The target is a bacterial HTH hxlR-type domain-containing protein.

Target sequence: MENTTLRKTKDFTPGNCPVVYCMNIIGGKWKPSIIHMIRTDRNRYSILLKNITEISKQTLTNQLRELEADGIIERIIYPEIPPRVEYKITPYGSTLLPIIDSMYQWGRQNMELDKKSYCDEK

Starting nanobody, numbered sequentially: QVQLVESGGGLVQPGGSLRLSCAASGFTDNDDDMIWVRQAPGKGPEWIAYIDYRSTIYRDDSTKGRFTISRDNAKNTLYLQMTSLKPEDTALYYCARFDEEDSEIYYRGPGTQVTVSS

Predicted complex (target, then binder):
């Protein structure tokens, strides 16, 4: 059964903390890396599913739908047969990119050396 | 077993209207993206309209304003409302479920014939 609960990200802001608000949008294991990959032109569902190690189809679909509902990404449908679907970062979503970059830089500085990552491509 | 079955086609005079239906059964996920395609004799398939999981509608400009896609998730049914029909709209119309993967339309129906002739 699909999770049909509408996201209530705006409803969970204890103490009116802006950091919690930001985490409501980009929090979790997957959303920052999904945003990073879409920004670097790995922006089709099949590419995301293939490259993000251990993500399930259901999880990826839910994450993309939440990012779209929060206005961070948009779908672009090209009128081909079969249709070609791409995701793009919105102008609003682009304001998060410095945060994503900081997460990447910090992770690189603190991870073990010589580990290849799906986040390293393009 | 999964199935898509179109209905509502037929013979109609120019300027007329038709409402096509696509009944879906056997699918475990009822909010996938869906599409209407048509194919006229001797021509390649033509993309008509697309509806995504949020019910956002995307259309090719060639039928702009005359064809309206909609979905009733409770009935598991996709619709195409066609108005101001022209002879060049004569084609086999079919629906399909589209996986966001880039390979192929997952499932399609056998189609329903629309013939616009005076």
């Amino acid at each position: 059964m699909e999770n049909t609960t509408l996201r209530k990200t705006k409803d969970f802001t204890p103490g009116n903390c802006p950091v919690v608000y930001c985490m409501n949008i980009i929090g979790g294991k997957w959303k920052p890396s999904i945003i990073h990959m879409i920004r670097t032109d790995r922006n089709r569902y099949s590419i995301l599913l293939k490259n993000i190690t251990e993500i399930s189809k259901q999880t990826l679909t839910n994450q993309l739908r939440e990012l779209e509902a929060d206005g961070i990404i948009e779908r672009i449908i090209y009128p081909e047969i079969p249709p070609r679907v791409e995701y793009k970062i919105t102008p609003y979503g682009s304001t998060l990119l410095p945060i994503i970059d900081s997460m990447y830089q910090w992770g690189r500085q603190n991870m073990e050396l010589d580990k290849k990552s799906y986040c390293d491509e393009k | 077993q999964v199935q898509l079955v179109e209905s509502g086609g037929g013979l109609v005079q120019p300027g007329g209207s038709l409402r096509l239906s696509c009944a879906a059964s056997g699918f475990t996920d009822n909010d996938d993206d869906m599409i209407w395609v048509r194919q006229a004799p001797g021509k390649g398939p033509e993309w008509i309209a697309y509806i995504d999981y949020r019910s956002t509608i995307y259309r090719d400009d060639s039928t702009k304003g005359r064809f309206t896609i909609s979905r009733d998730n409770a009935k598991n049914t996709l619709y195409l409302q066609m108005t101001s029909l022209k002879p060049e709209d004569t084609a086999l119309y079919y629906c399909a479920r589209f996986d966001e993967e880039d390979s192929e339309i997952y499932y399609r129906g056998p189609g329903t014939q629309v013939t616009v002739s005076s």

Every structure and binding verdict here comes from computation rather than experiment.

Binder aspartate 102 to tyrosine: keep or toss? Either, as predicted binding is about the same. In the CDR3 loop, Asp102 has no steady partner, while the tyrosine hydrogen bonds to the target's Lys57 without evident benefit. The starting nanobody remains the parent sequence, the best design so far and the basis for the next mutant.

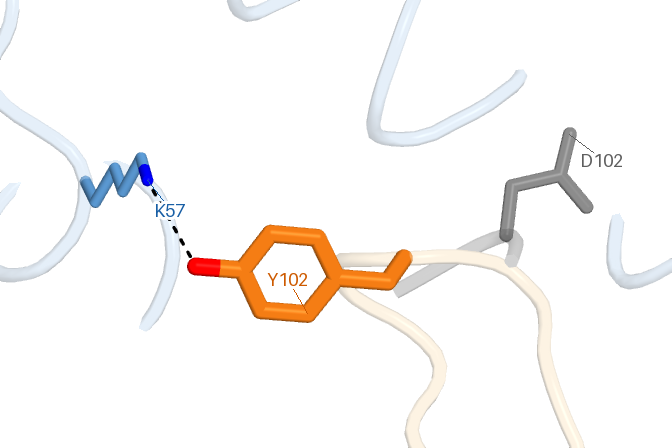
Aspartate 102 to tyrosine near target Lys57, with the old binder overlaid on the new pose, the old side chain gray, the new orange and the target blue. The close-ups each come from a single predicted structure, whose polar contacts are dashed; the discussion ignores those that don't recur across predictions.

True or false: changing tyrosine 53 to phenylalanine, glutamate 100 to aspartate and glutamate 104 to isoleucine loosens binding? True, the prediction is weaker, and the parent sequence stays. Tyr53 normally hydrogen bonds to target Glu68, while Glu100 reaches target Arg75 and Tyr87. Removing a hydroxyl and shortening the acid could break these links, but the mutant has no reliable pose to confirm it.

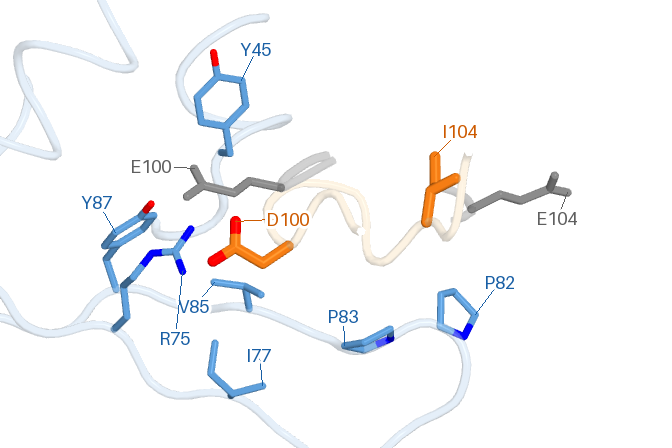
Glutamate 100 to aspartate and glutamate 104 to isoleucine, overlaid on the parent pose near target Arg75, Pro82 and Tyr87.

Tighter or looser after isoleucine 105 to leucine? Tighter, by prediction. Ile105 makes no lasting contact, whereas leucine rests against the target's loop residues Pro82 and Pro83. Leucine branches farther from the backbone, which may help it reach those nonpolar rings. It joins the parent sequence.

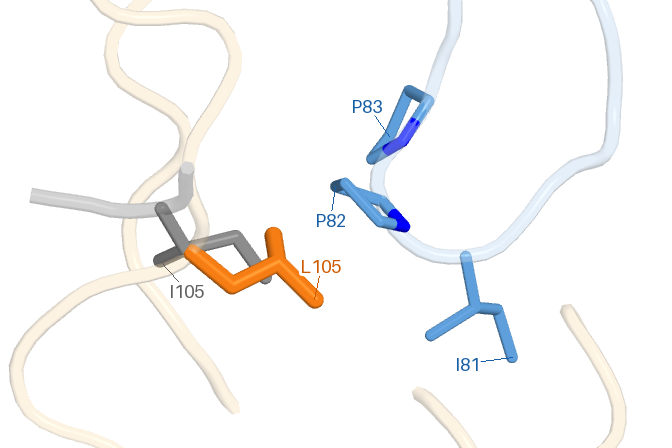
Isoleucine 105 to leucine beside target Ile81, Pro82 and Pro83.

Phenylalanine 98 to valine, glutamate 101 to aspartate and serine 103 to aspartate: keep or toss? Either, since computed binding hardly changes, so the parent sequence stands. The pose shifts, with Asp101 preserving a salt bridge to target Lys57 and Asp103 adding one to target Arg44. Val98 loses touch with target Val85, however, so gains and losses may cancel.

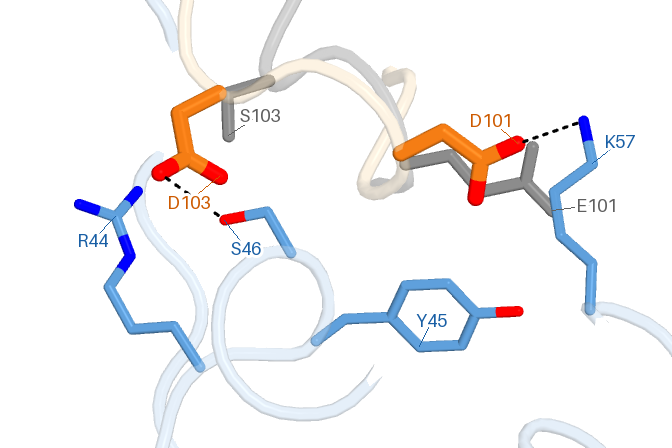
Glutamate 101 and serine 103 to aspartate, near target Arg44 and Lys57.

True or false: aspartate 52 to serine, tyrosine 58 to glycine, phenylalanine 98 to proline and glutamate 100 to arginine weaken binding? True, predicted binding is far weaker, and the set is dropped. No dependable pose emerges. Plausible causes include losing two aromatic rings and placing a positive charge where Glu100 pairs with the target's positive Arg75.

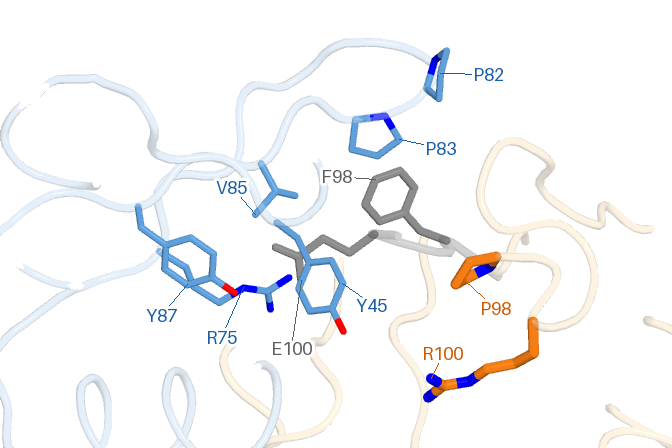
Glutamate 100 to arginine and phenylalanine 98 to proline, overlaid on the parent pose near target Arg75, Pro83 and Val85.

Tighter or looser after serine 103 to asparagine? Neither, really, in the prediction. Both small polar side chains only graze the target near its Pro82, suggesting that neither contributes much. Serine stays.

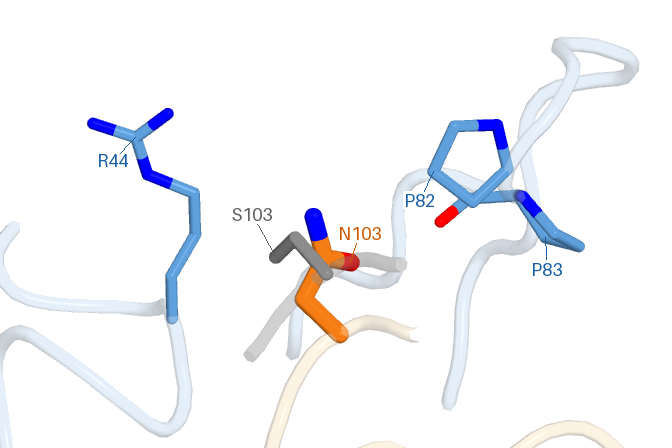
Serine 103 to asparagine near target Arg44, Pro82 and Pro83.

Phenylalanine 98 to valine alone: keep or toss? Toss, because modelled binding worsens. Phenylalanine spans target Pro83 and Val85, but valine reaches only Pro83. The binder's Leu105 also loses both its proline contacts, so the large ring may support neighboring packing in this parent sequence.

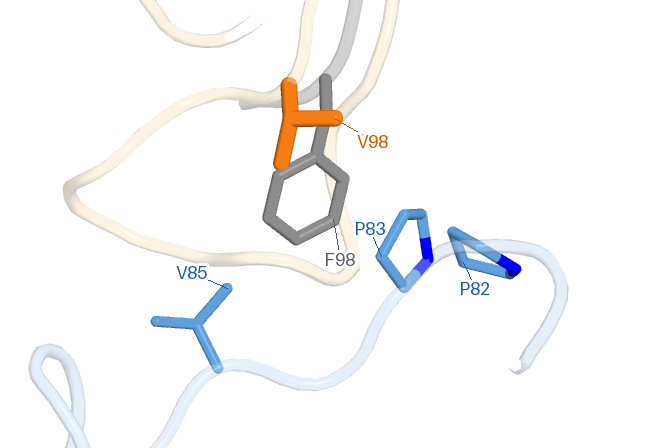
Phenylalanine 98 to valine beside target Pro82, Pro83 and Val85.

True or false: tyrosine 53 to isoleucine, phenylalanine 98 to tyrosine, glutamate 101 to leucine and leucine 105 to valine loosen binding? True, by a wide predicted margin, so none is kept. Leu101 cannot reproduce the salt bridge to target Lys57, nor Ile53 the hydrogen bond to target Glu68. With the pose uncertain, these are only suspects.

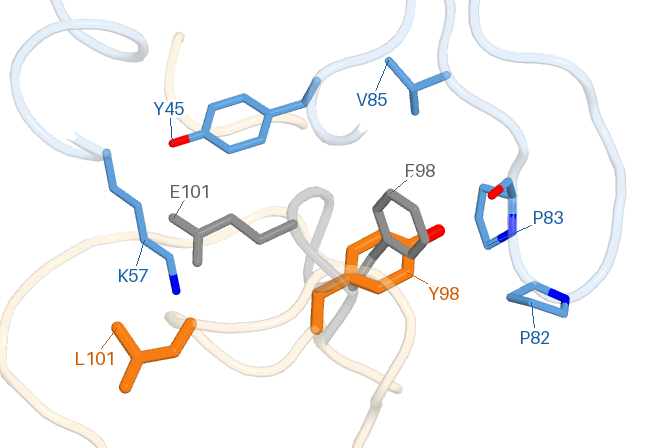
Glutamate 101 to leucine and phenylalanine 98 to tyrosine, overlaid on the parent pose near target Tyr45, Lys57 and Pro83.

Tighter or looser after aspartate 31 to isoleucine, tyrosine 53 to threonine, tyrosine 58 to histidine and serine 103 to valine? Much looser, as computed, and the mutant is discarded. In the parent sequence, Asp31 forms a salt bridge with Arg65 on a target helix, and Tyr53 lies against the same arginine. The mutant cannot be placed with confidence, perhaps because both holds are disturbed.

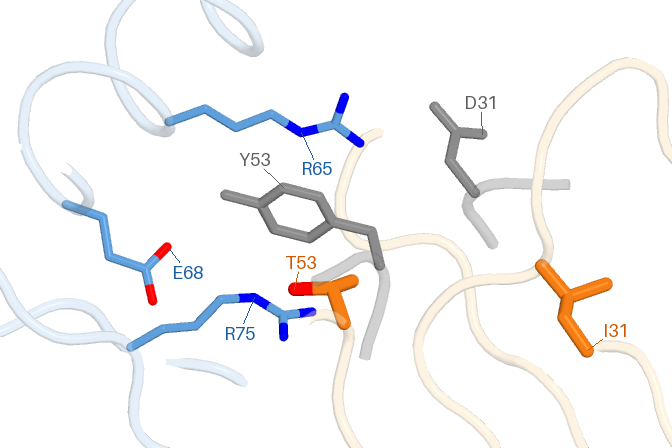
Tyrosine 53 to threonine and aspartate 31 to isoleucine near target Arg65, Glu68 and Arg75.

Aspartate 33 to glutamate, tyrosine 53 to glutamate and glutamate 100 to isoleucine: keep or toss? Toss, as predicted binding falls sharply. Asp33 and Glu100 both pair with target Arg75, and this mutant lengthens one and strips the other's charge. Glu53 might also repel target Glu68, though there is no trustworthy pose to check.

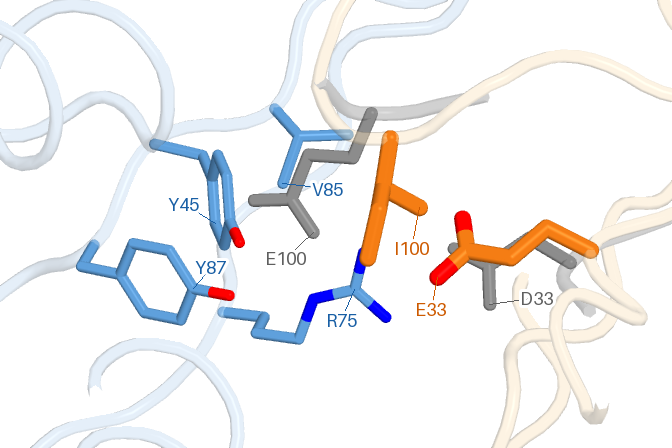
Glutamate 100 to isoleucine and aspartate 33 to glutamate, overlaid on the parent pose near target Tyr45, Arg75 and Tyr87.

True or false: aspartate 29 to phenylalanine, phenylalanine 98 to valine, glutamate 104 to lysine and tyrosine 106 to lysine weaken binding? True, it is expected to weaken, so the parent sequence holds. Binder positions 29, 104 and 106 make little or no contact before or after. Val98 again misses target Val85, Glu100 loses its hydrogen bond to target Tyr87, and the binder's Arg54 comes near the like-charged target Arg75, any of which could hurt.

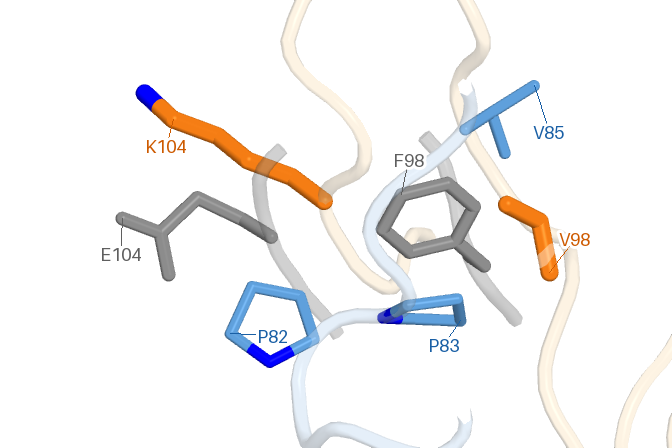
Phenylalanine 98 to valine and glutamate 104 to lysine near target Pro82, Pro83 and Val85.

Tighter or looser after aspartate 31 and arginine 54 to glycine, plus serine 103 and leucine 105 to arginine? Far looser in the prediction, so all are left behind. The glycines remove salt bridges to target Arg65 and Glu68, and charged Arg105 probably suits the target's prolines poorly. The pose is too uncertain to separate these effects.

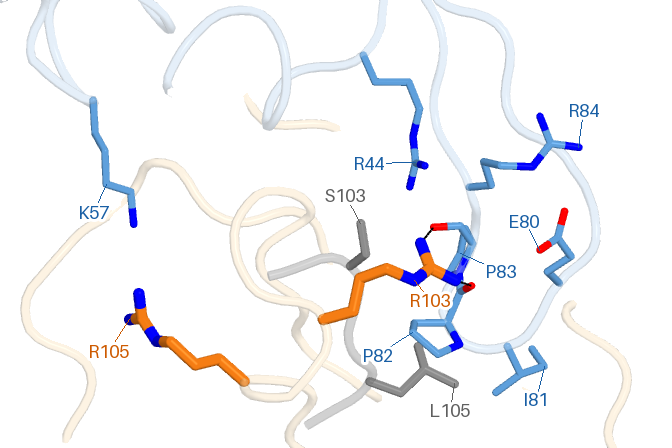
Serine 103 and leucine 105 to arginine, near target Arg44, Pro82 and Pro83.

Aspartates 31 and 33 to serine, tyrosine 50 to phenylalanine and arginine 54 to lysine: keep or toss? Toss, since computed binding is much worse. No clear pose appears, but neutral serines cannot replace the salt bridges to target Arg65 and Arg75, which may matter more than the two conservative swaps.

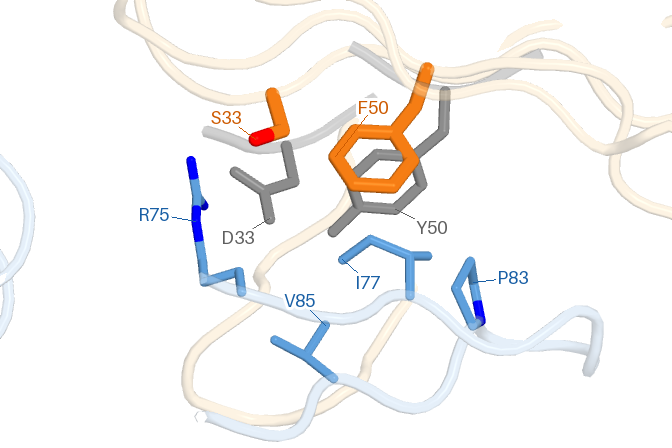
Tyrosine 50 to phenylalanine and aspartate 33 to serine near target Arg75, Ile77 and Pro83.

True or false: asparagine 30 to glycine, aspartate 52 to threonine and threonine 56 to lysine loosen binding? False, predicted binding tightens, and all three enter the parent sequence. In CDR2, Asp52 pairs with target Arg75 but sits close to the negative target Glu68. Threonine gives up that salt bridge, touches target Ile77 and may relieve the repulsion. Lys56 adds a salt bridge to target Glu74, while Gly30 has no steady partner. The credit belongs to the set.

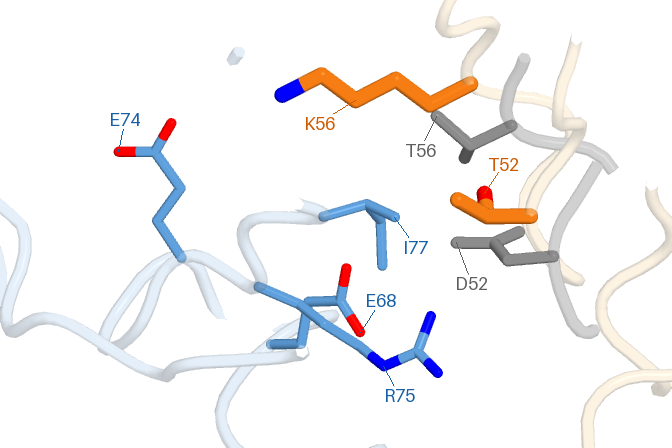
Aspartate 52 to threonine and threonine 56 to lysine near target Glu68, Glu74, Arg75 and Ile77.

Tighter or looser after aspartate 32 to tyrosine, tyrosine 50 to isoleucine, tyrosine 58 to phenylalanine and phenylalanine 98 to valine? Tighter, as modelled, and all four carry forward. Ile50 and Phe58 both newly reach target Pro79, and Leu105 gains target Ile81, while Tyr32 makes no stable contact. Better packing around this loop may outweigh the loss of Tyr58's hydrogen bond to the target backbone and of the salt bridges from binder Asp31 and Lys56. Val98, unfavorable alone earlier, may simply be tolerated here.

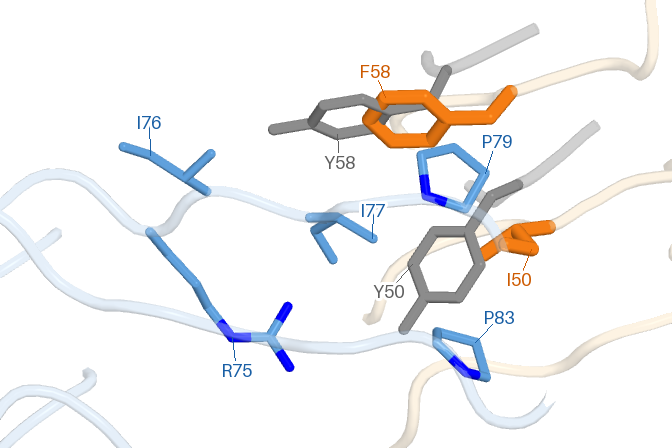
Tyrosine 58 to phenylalanine and tyrosine 50 to isoleucine near target Ile77, Pro79 and Pro83.

Valine 98 to phenylalanine, glutamate 104 to aspartate and leucine 105 to isoleucine: keep or toss? Toss, because predicted binding worsens. Phe98 regains target Val85 and Asp104 pairs with target Arg44, but Ile105 loses leucine's hold on target Ile81 and Pro82. That loss is a likely cause, given the earlier single mutation at 105.

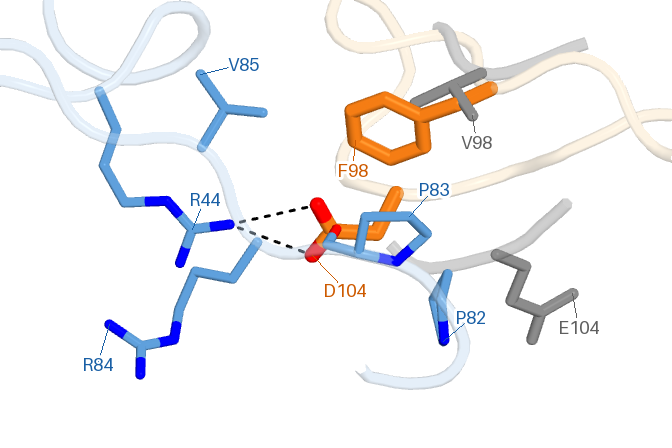
Valine 98 to phenylalanine and glutamate 104 to aspartate near target Arg44, Pro82 and Val85.

The best design is therefore the parent sequence of that last mutant, carrying Gly30, Tyr32, Ile50, Thr52, Lys56, Phe58, Val98 and Leu105. It is predicted to bind far better than the start, with moderate confidence in its interface.

Final sequence: QVQLVESGGGLVQPGGSLRLSCAASGFTDGDYDMIWVRQAPGKGPEWIAIITYRSKIFRDDSTKGRFTISRDNAKNTLYLQMTSLKPEDTALYYCARVDEEDSELYYRGPGTQVTVSS

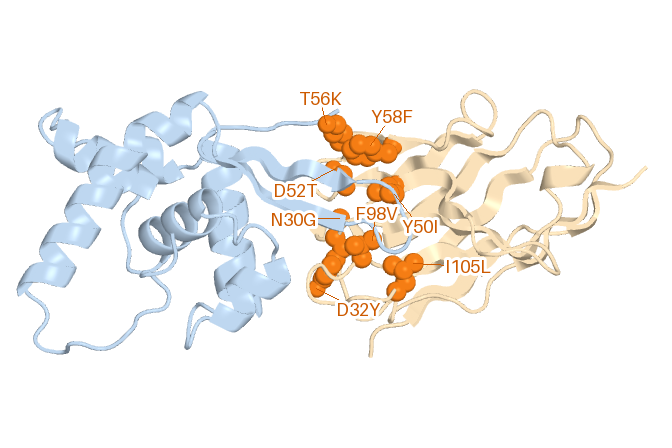
The final complex, with the target pale blue, the binder pale orange and the mutated side chains as orange spheres.

The predictions favor a binder that surrounds the target's Ile77 to Pro83 stretch with nonpolar side chains. Framework residues Ile35, Val37, Pro45 and Trp47 do this alongside Ile50, Phe58, a hydrophobic residue at 98 and Leu105, the only improvement isolated by a single mutation. They also favor acids at binder positions 33 and 100 for target Arg75, and at 101 for target Lys57. Facing target Glu68, they prefer Tyr53 and Arg54, probably with a neutral residue at 52.

They disfavor isoleucine at 105 and shrinking residue 98 on its own. Replacing binder Asp33, Tyr53, Arg54 or Glu100 also looks risky: every mutant that does so is predicted to bind less well, although each carries other mutations too.